Side-chain swaps in a minibinder against an Enterococcus PTS EIIA protein

The target was a PTS EIIA type-2 domain-containing protein from Enterococcus.

Target sequence: MAQAKIISIGEMVATTTENILILFGKKATSVLKDYAVIQEFINEEAKIVPGMELKFGDQVYHVEKVGNAVEHNMHELSHVNISFNPIDEDKMISSMIYVKPYVFPKLSEGMMITYEE

Starting binder: PPNPRKYRLRDIIDIIEAYRGVMYYEKANQEEVGMTSEEITELFFESVLEGLEKLLERIKRLEAQ

Structure prediction before any mutation:
């Protein structure tokens, strides 16, 4: 079980209508930080697999599908993109994970993100 | 209506992915590149910043036509 703390929430995150969340580690720069949530892992790196439970605080999601770049991105950059939309198999993105339910989470600084196998 | 100061997330993701490819190549070839892993990661984030800024300027130019 990997856990990350939300360090900051970019000002543009709450205004998006795309139901996509961009997560990065603390090295993300100014403009990128405006559109991303910055996470800092407190224990181990996350390994994301289909069927996995993902939590934003007490808000529970399950991973439907994992893009083939996600493992390397998480390792190198603490980076993943999360789609809270139904999967369009013709338009899948390699850096994306796809989760259910299709509801964008409420987010706050200090909230824990839990990656639970 | 378009907002020149608002990036679409797909455009941001595309820029990230382009420079991620470059970063991974550089990390696999560190001796030839002459950079440390940390320097390559920093260059990645600097490159993404520049790419995002160029996207904003292009959108502003198109809207000024």
């Amino acid at each position: 079980m990997a856990q990350a703390k939300i360090i900051s929430i970019g000002e543009m995150v709450a205004t998006t209508t795309e139901n996509i969340l961009i997560l990065f580690g603390k090295k993300a720069t100014s403009v990128l930080k405006d559109y991303a949530v910055i996470q800092e892992f407190i224990n181990e790196e996350a390994k994301i697999v289909p069927g996995m439970e993902l939590k934003f605080g007490d808000q529970v999601y399950h991973v439907e599908k994992v893009g083939n770049a996600v493992e390397h991105n998480m390792h190198e950059l603490s980076h993943v993109n999360i789609s809270f939309n139904p999967i369009d198999e013709d338009k899948m993105i390699s850096s994306m994970i796809y989760v259910k339910p299709y509801v964008f989470p409420k987010l706050s600084e200090g909230m824990m993100i839990t990656y639970e196998e | 209506p378009p907002n020149p100061r608002k990036y679409r997330l797909r455009d941001i993701i595309d820029i990230i992915e382009a420079y991620r490819g470059v970063m991974y190549y550089e990390k696999a070839n560190q001796e030839e590149v002459g950079m440390t892993s940390e320097e390559i990661t920093e260059l990645f984030f600097e490159s993404v910043l520049e790419g995002l800024e160029k996207l904003l300027e292009r959108i502003k130019r198109l809207e000024a036509q």

All structures and outcomes here were computed rather than measured, so treat them as plausible but untested predictions.

The first swap was L49D, in the binder's second helix, where Leu49 lay against target Thr29 and Val31. The variant's predicted binding outperformed that of the starting design. Asp49 kept both contacts and added hydrogen bonds to Thr29 and to the backbone of target Ser30, Val31 and Leu32. These residues begin a helix, where backbone NH groups lack their usual partners, so the carboxylate probably served as a cap. This variant became the parent, meaning the best design so far and the base for further swaps.

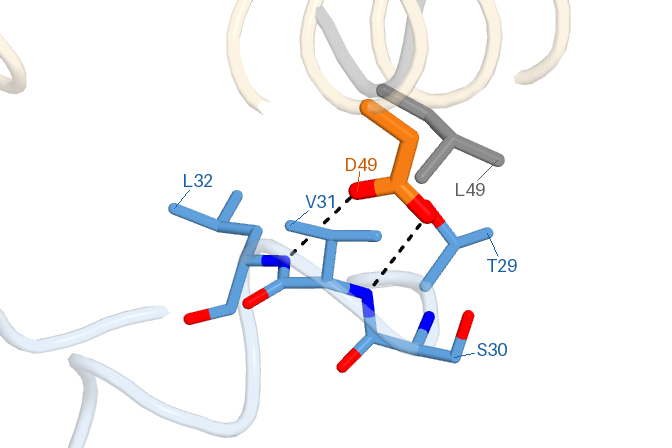
L49D beside target Thr29, Ser30, Val31 and Leu32, with the old side chain in gray, the new one in orange and target residues in blue. Dashes in these pictures mark polar contacts in a single prediction; the description keeps to bonds found in a majority of the models.

R8L replaced an arginine in the first helix that only grazed target Glu18. With this swap, predicted affinity fell sharply. The variant could not be placed reliably on the target, so there were no contacts to explain the drop.

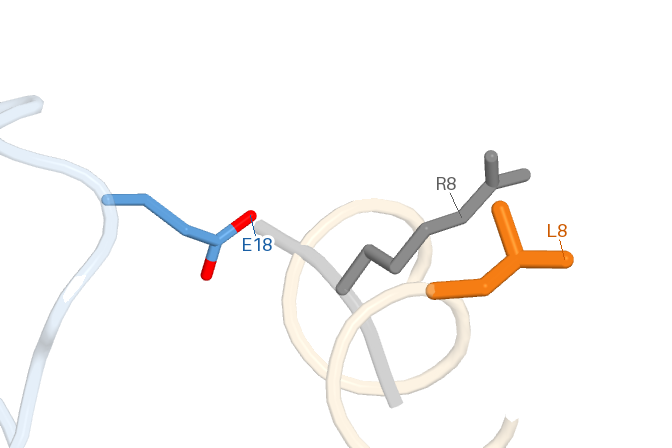
R8L near target Glu18, with the variant laid onto the parent's pose.

R5T/I13S changed binder Arg5, a loop residue salt-bridged to target Glu18, and Ile13, which rested against target Ile22 and Asn81. The modelled interaction suffered badly. Thr5 had no lasting contact, and Ser13 hardly reached target Asn81 and Ser95. A small polar serine probably left a hydrophobic patch uncovered, though this variant could not separate that from the loss of the salt bridge.

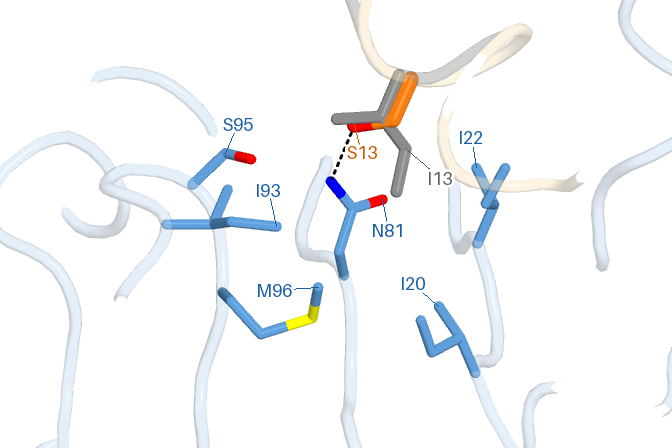
I13S with nearby target residues, including Ile22, Asn81 and Ser95.

E53M altered a second-helix glutamate that leaned on target Val31. The variant's predicted binding paralleled the parent's. Met53 touched the same valine, so a greasier side chain apparently had little more to bury there. The swap was not kept.

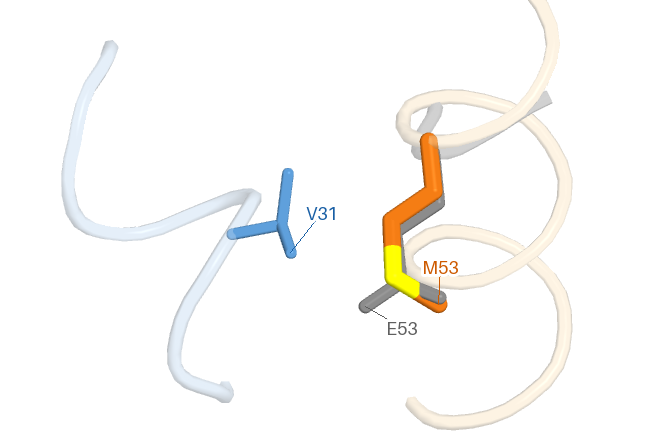
E53M next to target Val31.

E38L/F44I combined two second-helix swaps. Binder Glu38 had brushed target Lys27, while Phe44 sat against target Phe24 and Leu77. With the pair in place, expected affinity dropped steeply, and no trustworthy pose emerged. The shorter, branched isoleucine may have filled the ring's space poorly, but neither swap was tested alone.

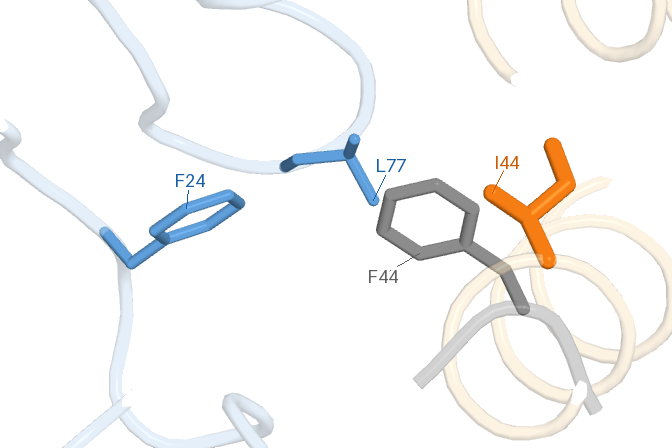
F44I beside target Phe24 and Leu77.

Y7I/F45N removed two aromatics from the binder. Tyr7 had touched target Met12 and Tyr35, and Phe45 had nestled among target Phe24, Lys27, Ala28, Thr29, Leu32 and Leu77. The computed interaction suffered. Ile7 retained only Tyr35. Asn45 stayed on Thr29 and hydrogen-bonded to the Lys27 backbone, but lost Phe24, Leu32 and Leu77. A polar bond was probably a poor trade for that hydrophobic burial, although Y7I may have contributed.

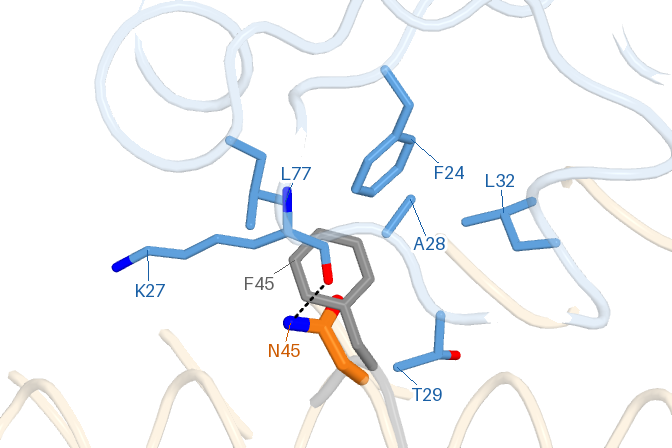
F45N among target Phe24, Lys27, Ala28, Thr29, Leu32 and Leu77.

E38N returned to the binder glutamate that skimmed target Lys27. Predicted binding matched the parent's. Asn38 was just as marginal a contact, suggesting that the charge here mattered little. That made F44I the likelier culprit in the earlier pair, although leucine at position 38 need not behave like asparagine.

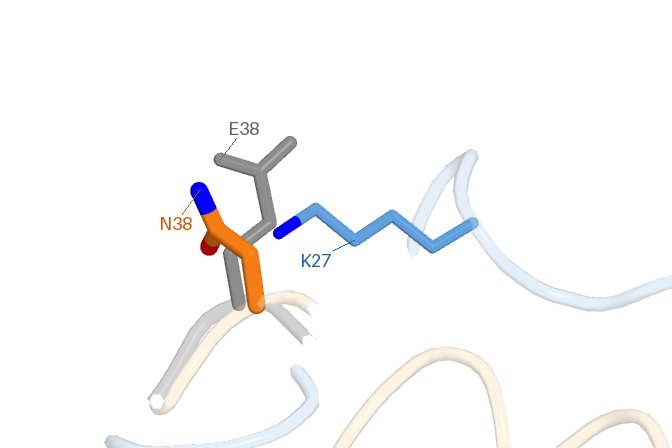
E38N near target Lys27.

R5Y/I12L replaced the binder arginine paired with target Glu18 and a first-helix isoleucine lying against target Tyr35. With both swaps, predicted affinity held steady. Tyr5 found no stable partner, while Leu12 kept the Tyr35 contact, as might be expected of a similarly sized aliphatic residue.

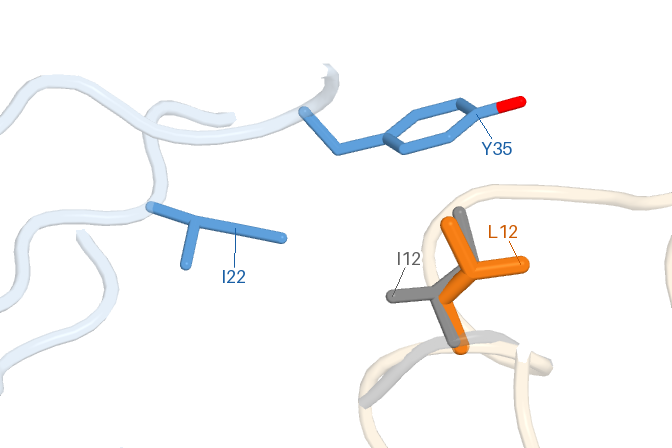
I12L beside target Ile22 and Tyr35.

R5F changed only the loop arginine that formed the salt bridge to target Glu18. The modelled interaction was essentially unaffected. Phe5 made no persistent contact, so the bridge looked dispensable, perhaps because exposed ion pairs compete with water. By inference, I13S was the more likely cause of the large loss in R5T/I13S. The parent still carried L49D alone.

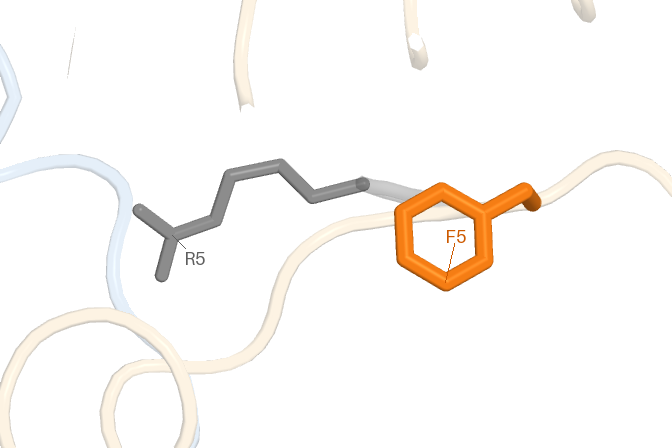
R5F with the old binder laid onto the new pose and no target residue close enough to draw.

R10D reversed the charge of a first-helix residue that lightly touched target Glu18 and Ile93. The variant's predicted binding fell far short of the parent's, and its pose was too uncertain to read. Repulsion between binder Asp10 and target Glu18 was a reasonable guess, but no contacts were available to support it.

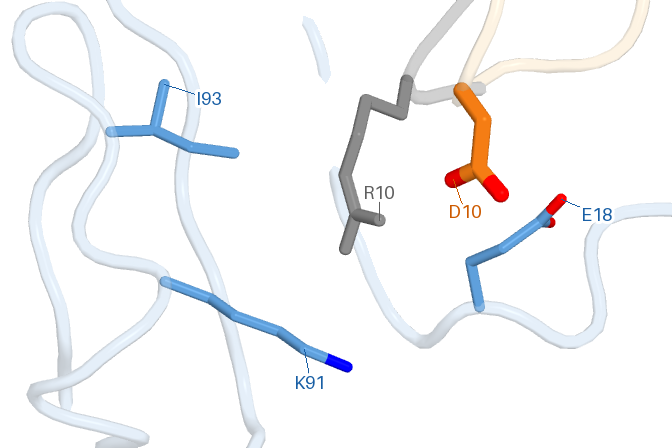
R10D near target Glu18, Lys91 and Ile93.

Y7G/L9I took away the binder tyrosine that met target Met12 and Tyr35. It also reshaped Leu9, which lay against target Glu18 and Ile20 and hydrogen-bonded to Glu18 through its own backbone. With these swaps, expected affinity stayed about level. Ile9 kept those contacts and reached target Ile22, as did binder Ile16, and the Gly7 backbone bonded to Glu18. Binder Arg20 gained a hydrogen bond to target Ser94, while Phe44 lost target Phe24. Gains and losses may have cancelled, and the parent was retained.

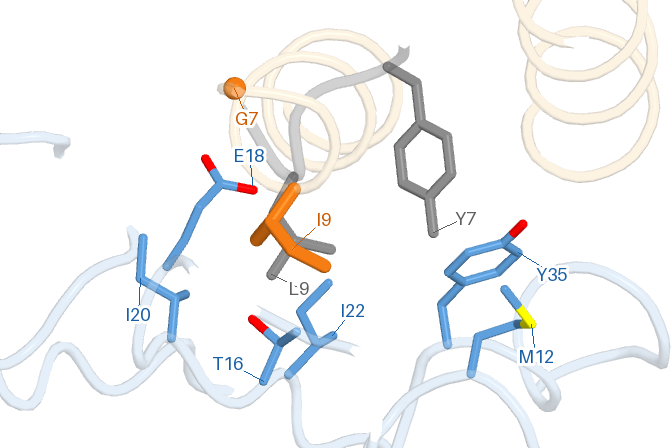
Y7G/L9I with target Met12, Thr16, Glu18, Ile20, Ile22 and Tyr35.

L9I/R20T paired the same Leu9 swap with a change farther along the first helix, where Arg20 made only glancing contact with target Ala69, Asn73 and Ser94. The predicted interaction benefited. Ile9 again reached target Ile22, while Thr20 merely skirted target Asn73 and Leu77. Binder Ile16 gained target Ile22 and His79, and binder Glu17 added a hydrogen bond to the backbone of target Ser95. The helix may have seated more snugly with a branched residue at 9 and less bulk at 20, though neither swap could be credited alone. Both joined L49D in the new parent.

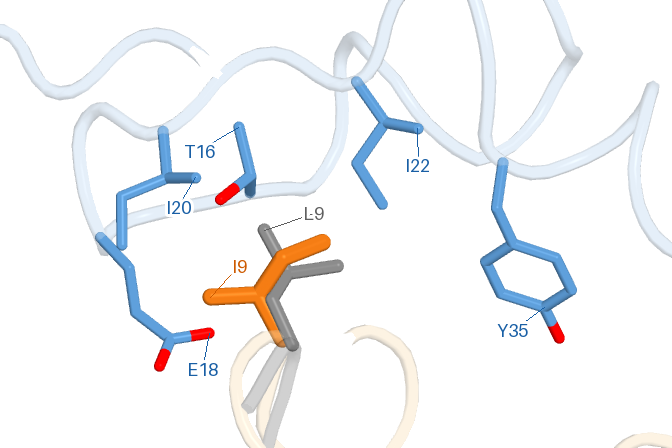
L9I among target Thr16, Glu18, Ile20, Ile22 and Tyr35.

F45W enlarged the binder ring held between target Phe24, Leu32, Leu77 and the loop from Lys27 to Thr29. In predicted binding, the variant underperformed the parent. Trp45 touched the same residues, but binder Phe44 lost target Phe24, and Asp49 lost its bonds to the backbone of target Ser30 and Val31. The larger indole probably fitted only by pushing its neighbours out of position.

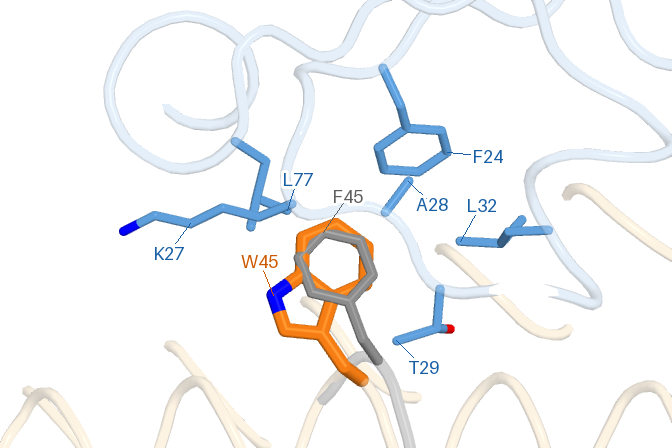
F45W among target Phe24, Lys27, Ala28, Thr29, Leu32 and Leu77.

E17Y/F45W combined that swap with one at binder Glu17, which hydrogen-bonded to target Ser94 and Ser95. With the two together, computed affinity fell below the parent's. Tyr17 gave up those bonds and scarcely met Ser94. Binder Phe44 again lost target Phe24, and Asp49 lost its bond to target Ser30. Since F45W was unfavorable by itself, the tyrosine's own cost was unclear, but it offered no rescue.

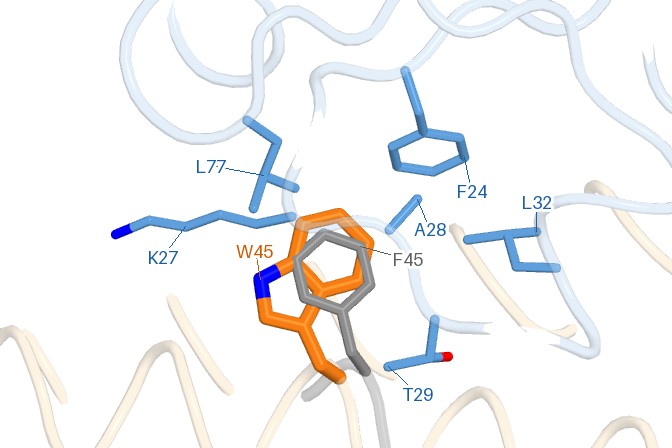
F45W in the double variant, with target Phe24, Leu32, Leu77 and Lys27 through Thr29.

I16R put a charged residue where binder Ile16 was surrounded by target Ile22, Phe24, Leu32 and His79. The modelled interaction suffered heavily. Arg16 hydrogen-bonded to target His79 and Ser95 but lost Ile22 and Leu32. Binder Glu17 also lost part of its hold on Ser95, and Phe44 parted from target Phe24. The new bonds probably could not repay the cost of forcing a long, charged side chain into a mostly nonpolar site.

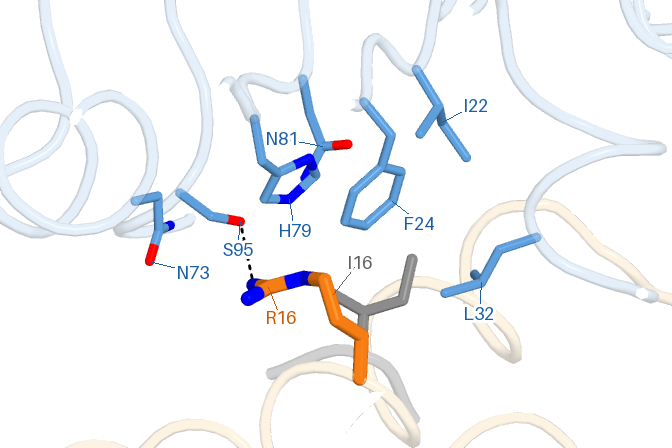
I16R with surrounding target residues, including Ile22, Phe24, Leu32, His79 and Ser95.

M23V shortened a first-helix methionine that rested on target Leu77. The variant's predicted binding trailed the parent's. Val23 made only faint contact with target His72, Glu76 and Leu77. Next door, binder Tyr24 lost its hydrogen bonds to target Asn73 and its contact with Glu76, despite small gains elsewhere. Valine likely lacked the reach of methionine, and its branching may have disturbed this stretch of helix.

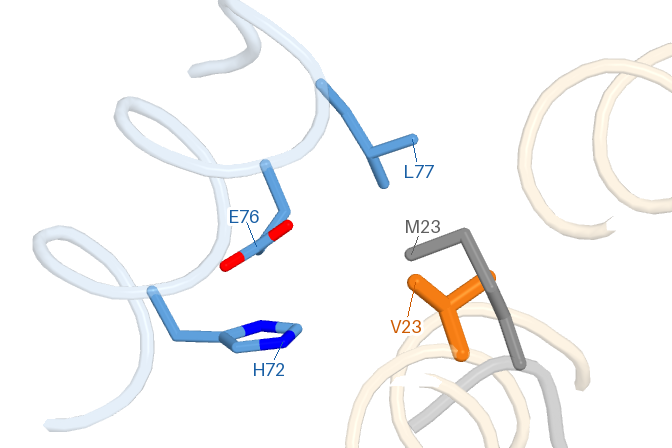
M23V beside target His72, Glu76 and Leu77.

R8L was tried again, now on the parent carrying L9I/R20T/L49D, where Arg8 still only grazed target Glu18. With the swap on this background, predicted affinity rose. Leu8 settled against target Tyr35, which binder Tyr7 released, and its backbone hydrogen-bonded to Glu18. Binder Arg10 gained a backbone hydrogen bond and a salt bridge to Glu18, along with contact to target Ile20. The swap was kept. Because it had been strongly unfavorable before, its value apparently depended on L9I, R20T or both, perhaps through how the first helix sat.

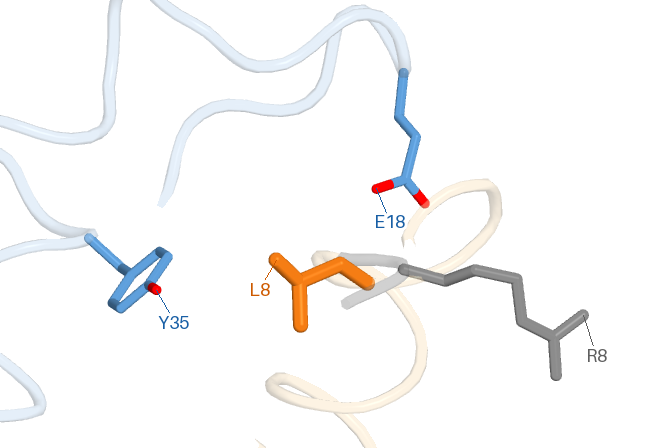
R8L beside target Glu18 and Tyr35.

The best design overall was R8L/L9I/R20T/L49D, which had a confidently modelled interface and was predicted to bind far better than the start.

Final binder: PPNPRKYLIRDIIDIIEAYTGVMYYEKANQEEVGMTSEEITELFFESVDEGLEKLLERIKRLEAQ

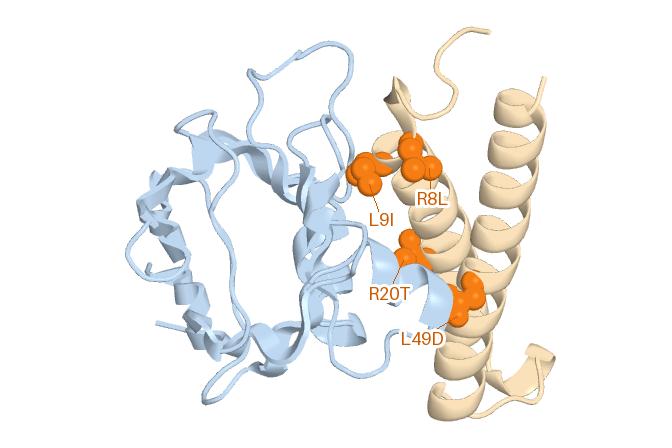
The final complex, with the target in pale blue, the binder in pale orange and the side chains changed by R8L/L9I/R20T/L49D as orange spheres.

Taken together, the predictions favored a binder that covered target Ile20, Ile22, Phe24, Leu32 and Leu77 with closely fitted hydrophobic side chains. That meant isoleucines at binder positions 9, 13 and 16, a long methionine at 23, and phenylalanines at 44 and 45. Target Tyr35 accepted isoleucine or leucine at binder position 12, while leucine at 8 helped only once Ile9 and Thr20 were present.

Around that core, they favored polar groups with specific partners. The clearest case was binder Asp49 at the start of the target helix following Thr29. The best design also paired binder Arg10 with target Glu18, Glu17 with target Ser94 and Ser95, Tyr24 with target Asn73, and its own Lys27 with target Glu76. Binder positions 5, 38 and 53 each tolerated a single swap without benefit.

The predictions argued against arginine at 16, aspartate at 10, valine at 23 and tryptophan at 45. Less directly, the paired swaps argued against shrinking Ile13, Phe44 or Phe45. New hydrogen bonds looked worthwhile where the hydrophobic contacts survived, and a poor bargain where they replaced them.